The starting design is a 63-residue minibinder that lays its first and third helices against the target, a DUF4440 domain-containing protein from Bacillales. All structures and binding effects described here are computed, and none has been measured.

Target: MIEYEKIHLDAGNRRDKEKVLEILHPDFYEFGQSGTIITRQDLEQTELSPDNFSIRNYQVHRLSADSKLCTYQLENTSTNNLSNRSSLWVLHQNQWKLLFHQGTRAEQPADMP

Starting design: LLRRLTEKELAHFRRLYEAFKSYVPSSKVPPYLLKKMDRIEETGESSKEEYNELLRYIIRELQ

Modelled complex:
Amino acid sequence: MIEYEKIHLDAGNRRDKEKVLEILHPDFYEFGQSGTIITRQDLEQTELSPDNFSIRNYQVHRLSADSKLCTYQLENTSTNNLSNRSSLWVLHQNQWKLLFHQGTRAEQPADMP
Amino acid sequence: LLRRLTEKELAHFRRLYEAFKSYVPSSKVPPYLLKKMDRIEETGESSKEEYNELLRYIIRELQ
């Protein structure tokens, strides 16, 4: 699953977002770390920033044959932002699609002063 | 270059910019970007390039 997660975090894919949109479920939405609800339609209308991301502590929880909950810590090394992330992946038309994503800003001293 | 945004484009910009203002302290935003964002919110006019640049900046902070 981590290779699918990297698709929407890749700076090249974020610069030209076709591959990012391809891995999103038609009903995709996310709770951004700001608390803002961001939909697939919002991403279709918005250019993405091509930042450098580092994934840590990636965990995969198999919920069924067709669904997985993935959790990880995400560092944006371009901005020094840290967040906790969850991704709900579902099998849609024989392809893994991101149905739901959530970020929560992390400001714990262990990662930053 | 400068054009009137569609109703959909302006509603999209205003929604995300309002969330951005609530989340990001204005002191952390370059003043020239705040001026552009405020002008778009007020006038409903922008270039395609300016609109995309500012939304890219805004969404970066919100996601």

Helix 1 runs past the target's Ser34, Thr36, Asp42 and Gln45, with the binder's Arg15 forming a salt bridge to Asp42. Helix 3 follows the target loop from Thr46 to Asp51, and the binder's last two residues hydrogen-bond through their backbone to target Gln33. Each step mutates the current lead, the best design so far, and is compared with it.

What does Leu16Val/Tyr23Glu/Gln63Phe do? In helix 1, Leu16 grazes target Thr36 and Thr46, and Tyr23 rests on target Ser34. The terminal Gln63 hydrogen-bonds to target Arg14 and Glu30.

Prediction: The variant underperforms by a wide margin in silico, with no reliable binding pose. Phenylalanine cannot make glutamine's side-chain hydrogen bonds, but any of the mutations could contribute.

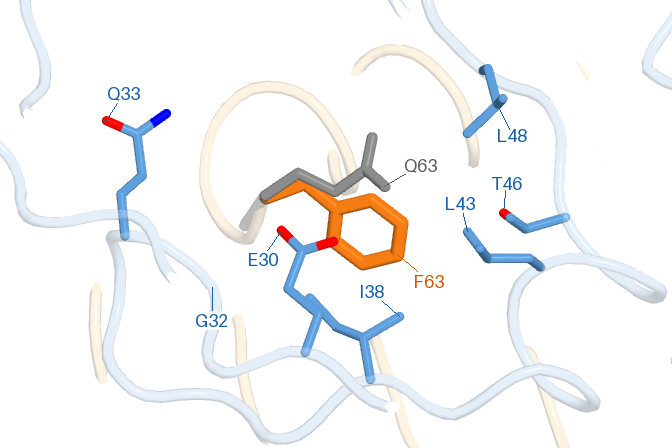
Gln63Phe near target Glu30, Gln33 and Ile38, with the old side chain gray, the new one orange and target residues blue. Dashes in these pictures mark polar contacts in a single prediction; the discussion ignores those that don't recur across predictions.

How does Ala19Val fare? Ala19, in helix 1, sits against Thr36 on a target strand.

Prediction: It underperforms in silico. Valine touches the same threonine, so the contacts leave the drop unexplained, though its branched side chain may suit this helix less well.

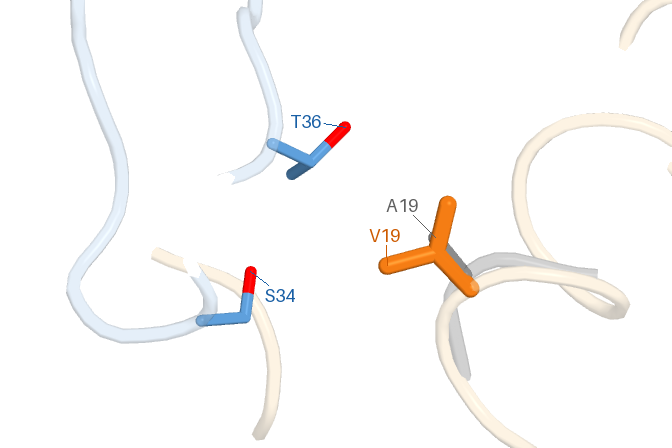
Ala19Val with target Ser34 and Thr36.

Does Glu49Lys matter? The binder's Glu49, in helix 3, has no lasting contact with the target.

Prediction: Computed performance is about level. Lysine also stays clear of the target, which probably explains why the charge reversal is tolerated.

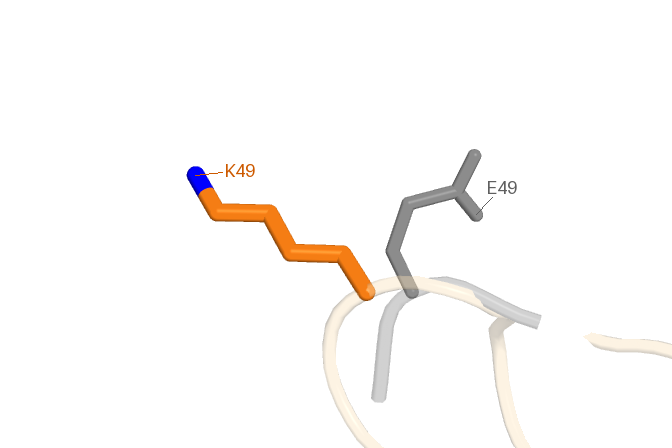
Glu49Lys, with no target residue close enough to draw.

What happens with Ile59Arg? Ile59, in helix 3, packs against target Ile38 and Thr46.

Prediction: This mutant badly underperforms in silico and finds no dependable pose. A long, charged side chain is probably hard to bury in this largely nonpolar spot.

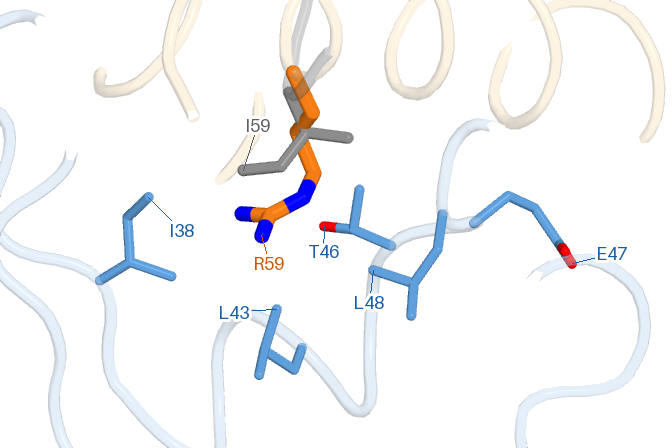
Ile59Arg among target Ile38, Leu43, Thr46 and Leu48.

What about Leu16Val alone? Leu16 just reaches target Thr36 and Thr46.

Prediction: In silico, it underperforms the starting design. Valine makes no steady target contact, and the binder also loses Ile59's packing on target Ile38 and Arg60's hydrogen bond to target Ser49. A shorter side chain may leave the interface underfilled.

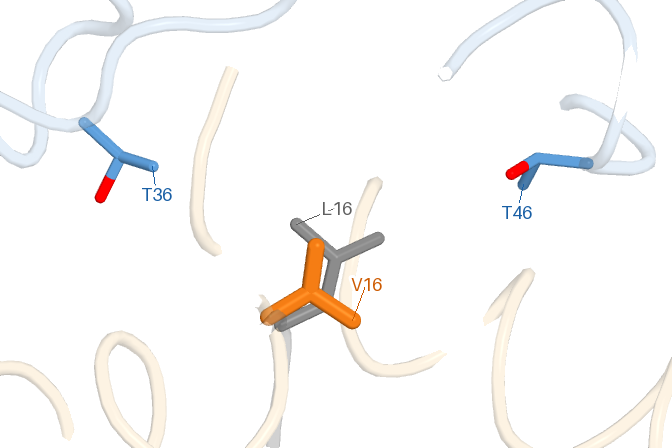
Leu16Val with target Thr36 and Thr46.

How does Arg56Lys compare? Arg56, in helix 3, lies along the target loop at Glu47, Leu48 and Ser49.

Prediction: The two perform much alike in silico. Lysine covers the same residues, suggesting that either long, positive side chain serves. The binder's Glu53 comes near the like-charged target Glu47, and Arg60 loses its hydrogen bond to target Ser49, at little apparent net cost.

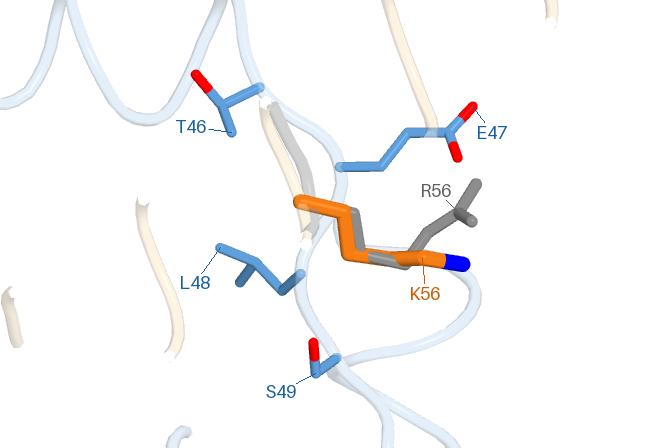
Arg56Lys beside target Glu47, Leu48 and Ser49.

What follows from Leu55Val/Arg56Glu/Leu62Tyr, all in helix 3? Leu55 brushes target Gln45 and Thr46, Arg56 lines the loop, and Leu62 packs on target Ser34 while bonding through its backbone to that residue and Gln33.

Prediction: The combination underperforms severely in silico, and no convincing pose emerges. Repulsion between the new glutamate and target Glu47 is plausible, as is crowding by tyrosine, but neither is isolated.

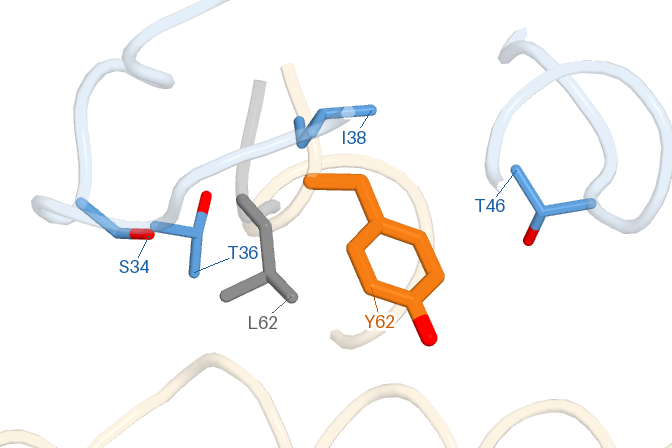
Leu62Tyr near target Ser34, Thr36 and Ile38.

What is the effect of Leu16Phe/Phe20Leu/Glu61Val? Leu16 skims target Thr36 and Thr46, its helix 1 neighbor Phe20 has no steady target contact, and Glu61 in helix 3 lightly touches target Gln33 and Ser34.

Prediction: This variant outperforms the starting design in silico and becomes the current lead. Phe16 packs on target Thr36, Ile38 and Asp42, while Leu20 stays off the target and Val61 only grazes Gln33. Ala19 loses contact with target Thr36, Ile59 with target Ile38, and Arg60 loses its hydrogen bond to target Ser49. Fuller packing at position 16 would fit the earlier valine result, although the credit belongs to the three mutations together.

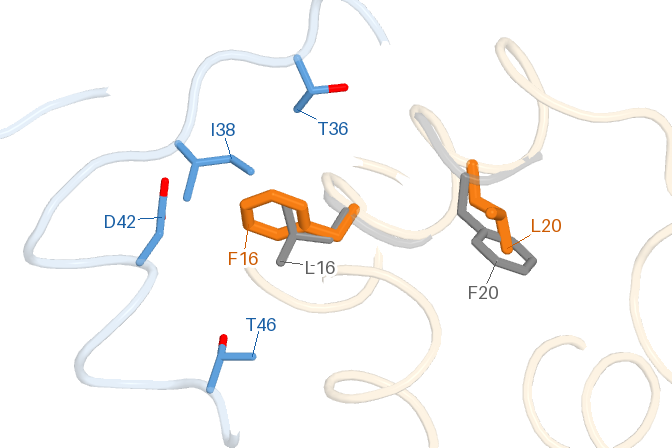
Leu16Phe and Phe20Leu with target Thr36, Ile38, Asp42 and Thr46.

Does Ser26Pro change anything? Ser26 sits in a binder loop without steady target contact.

Prediction: Little changes in silico, so the current lead stays. Proline makes no lasting contact either, and the loop seems to accept its rigidity.

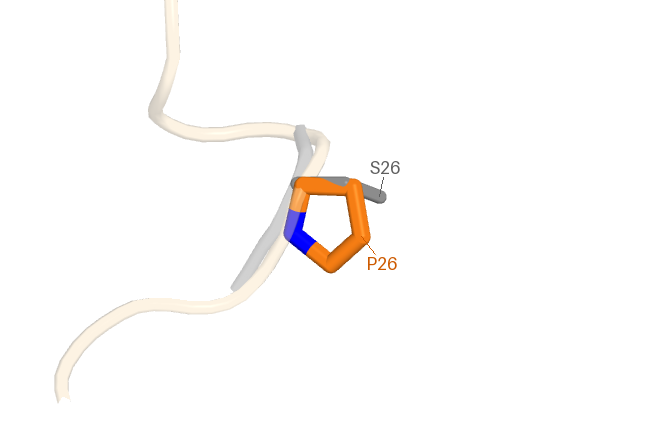
Ser26Pro, with no target residue within drawing range.

Where does Arg56Ala/Leu62Asn/Gln63Glu leave the design? Arg56 packs along target Glu47 to Ser49, Leu62 now rests on target Ser34 and Thr36, and Gln63 bonds to target Arg14 and Glu30.

Prediction: It heavily underperforms the current lead in silico, without a trustworthy pose. Lost packing and a new negative charge beside target Glu30 could both be responsible.

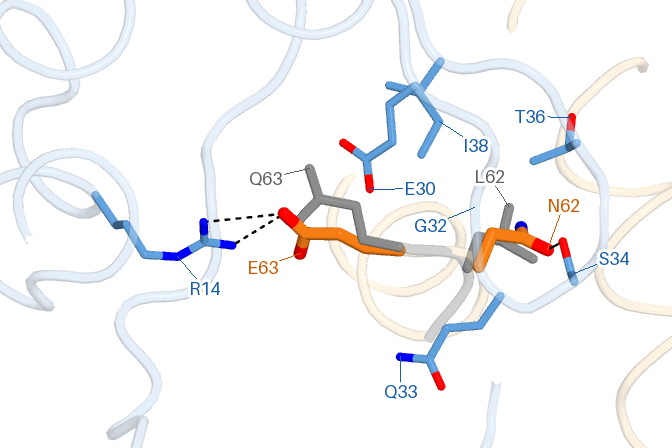
Gln63Glu and Leu62Asn near target Arg14, Glu30, Ser34 and Thr36.

How does Lys8Asp/Arg60Gln/Gln63Lys perform? Lys8, in helix 1, brushes target Gln41 and Gln45. Arg60, in helix 3, packs on target Ser49 and Thr79 and forms a salt bridge with target Asp51. Gln63 links target Arg14 and Glu30.

Prediction: Again the variant greatly underperforms in silico, and its placement is uncertain. Glutamine cannot form the salt bridge, and lysine cannot accept a hydrogen bond from target Arg14. Either loss may matter.

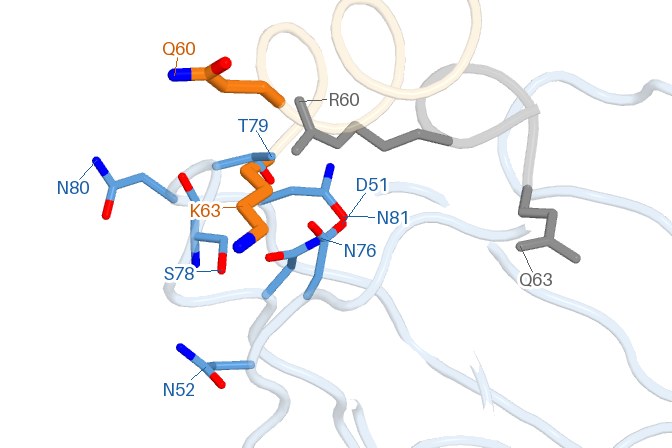
Gln63Lys and Arg60Gln, laid onto the earlier design's pose, with target Asp51, Asn76 and Thr79.

What does Glu42Lys bring? The binder's Glu42 lies in helix 2, with no regular target contact.

Prediction: The computed result is essentially a tie, and the mutation is not kept. Lysine also appears too remote to affect the interface.

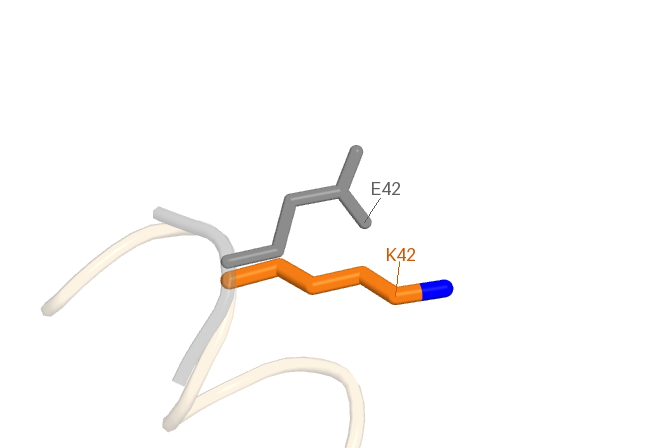
Glu42Lys, with no target residue near enough to show.

What comes of Lys8Glu/Tyr23Leu/Arg60Glu? Lys8 grazes target Gln41 and Gln45, Tyr23 leans on target Ser34, and Arg60 pairs with target Asp51.

Prediction: It underperforms sharply in silico, although a pose persists. Glu8 skims target Gln45, Leu23 covers target Ser34 to Thr36, and Glu60 bonds to target Asn76 but sits near the like-charged Asp51. His12 and Val61 gain hydrogen bonds, while Leu62 loses its hold on target Ser34 and Arg56 its packing on target Ser49. Replacing a salt bridge with repulsion is a likely, though unisolated, cause.

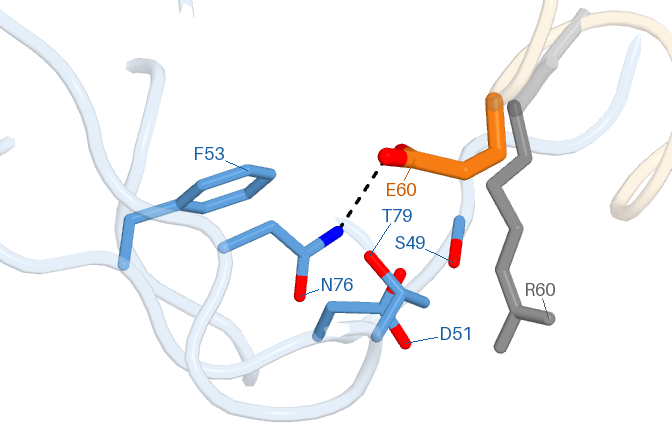
Arg60Glu with target Ser49, Asp51, Asn76 and Thr79.

What does Gln63Val do on its own? Gln63 bonds to target Arg14 and Glu30 and, through its backbone, to target Gln33 and Arg85.

Prediction: Valine underperforms glutamine in silico. It keeps the backbone bonds and packs on target Ile38, but the bonds to Arg14 and Glu30 disappear, and the binder's Arg56 slips off target Ser49. Glutamine's amide, which can both donate and accept hydrogen bonds, seems well matched to this oppositely charged pair.

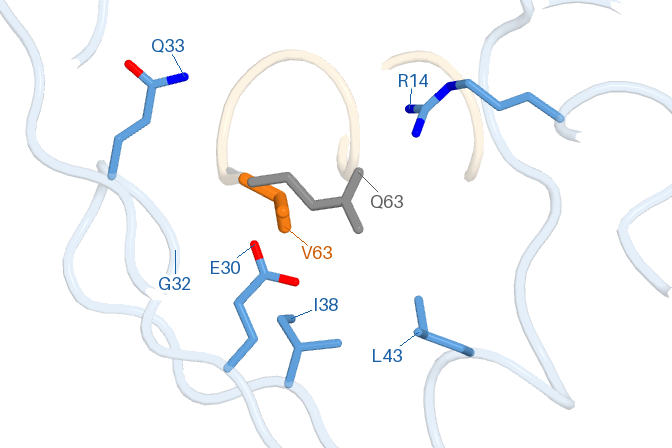
Gln63Val near target Arg14, Glu30, Gln33 and Ile38.

How does His12Tyr/Arg15Phe/Leu62Ser turn out? His12 packs on Asp42 and Gln45 in a target helix, Arg15 pairs with that aspartate, and Leu62 covers target Ser34 and Thr36.

Prediction: In silico it underperforms drastically, yielding no credible pose. Removing the salt bridge and shrinking Leu62 are both plausible causes, so tyrosine cannot be judged separately.

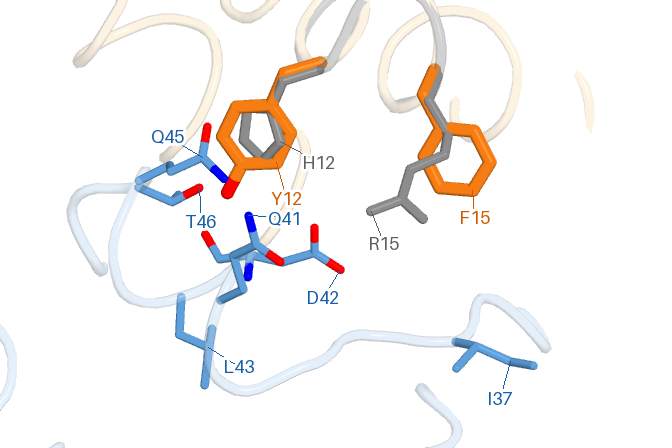
Arg15Phe and His12Tyr, laid onto the earlier design's pose, near target Asp42 and Gln45.

And His12Phe alone? His12, in helix 1, rests on target Asp42 and Gln45.

Prediction: Phenylalanine outperforms histidine in silico, giving a new current lead. It touches the same residues, so the contacts do not explain the gain, though a larger, less polar ring may cover them better.

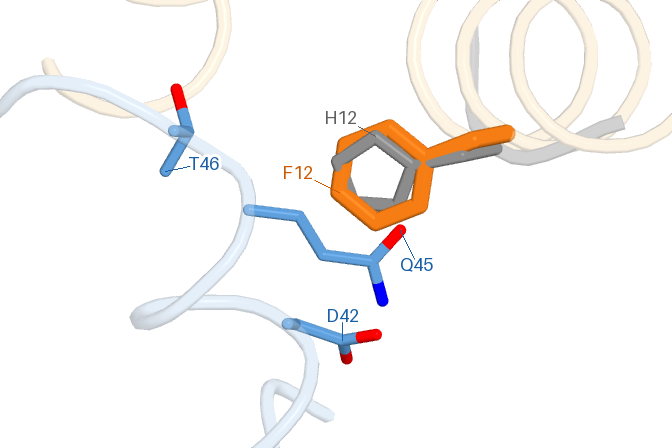
His12Phe with target Asp42, Gln45 and Thr46.

The best design overall carries His12Phe/Leu16Phe/Phe20Leu/Glu61Val. It far outperforms the starting design in silico, with a confidently modelled interface.

Final design: LLRRLTEKELAFFRRFYEALKSYVPSSKVPPYLLKKMDRIEETGESSKEEYNELLRYIIRVLQ

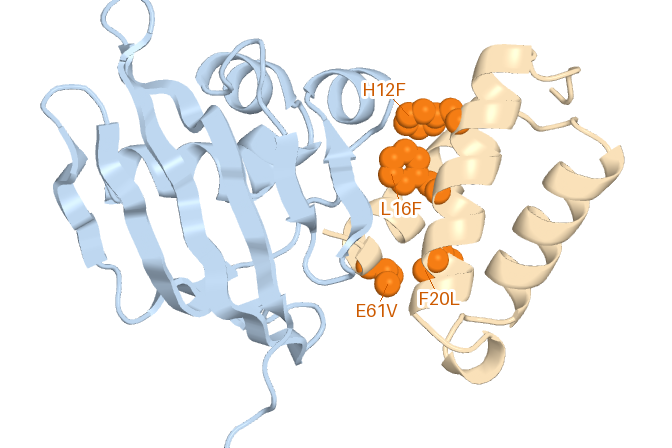
The final complex, with the target pale blue, the binder pale orange and side chains that differ from the start as orange spheres.

For this target, the predictions favor phenylalanine at binder position 12, over target Asp42 and Gln45, and a design with another at 16, over target Thr36 and Asp42. They also favor alanine at 19, nonpolar isoleucine at 59, arginine or lysine at 56 beside target Glu47, and glutamine at 63 for target Arg14 and Glu30. The best model retains Arg15 and Arg60, paired with target Asp42 and Asp51, and Tyr23 and Leu62 against target Ser34, though these were changed only in combinations.

The predictions argue against valine at 16, 19 or 63, arginine at 59 and, less certainly, acidic residues at 56 or 60 facing the target's acidic loop. Binder positions 26, 42 and 49 lie off the interface and appear tolerant of change.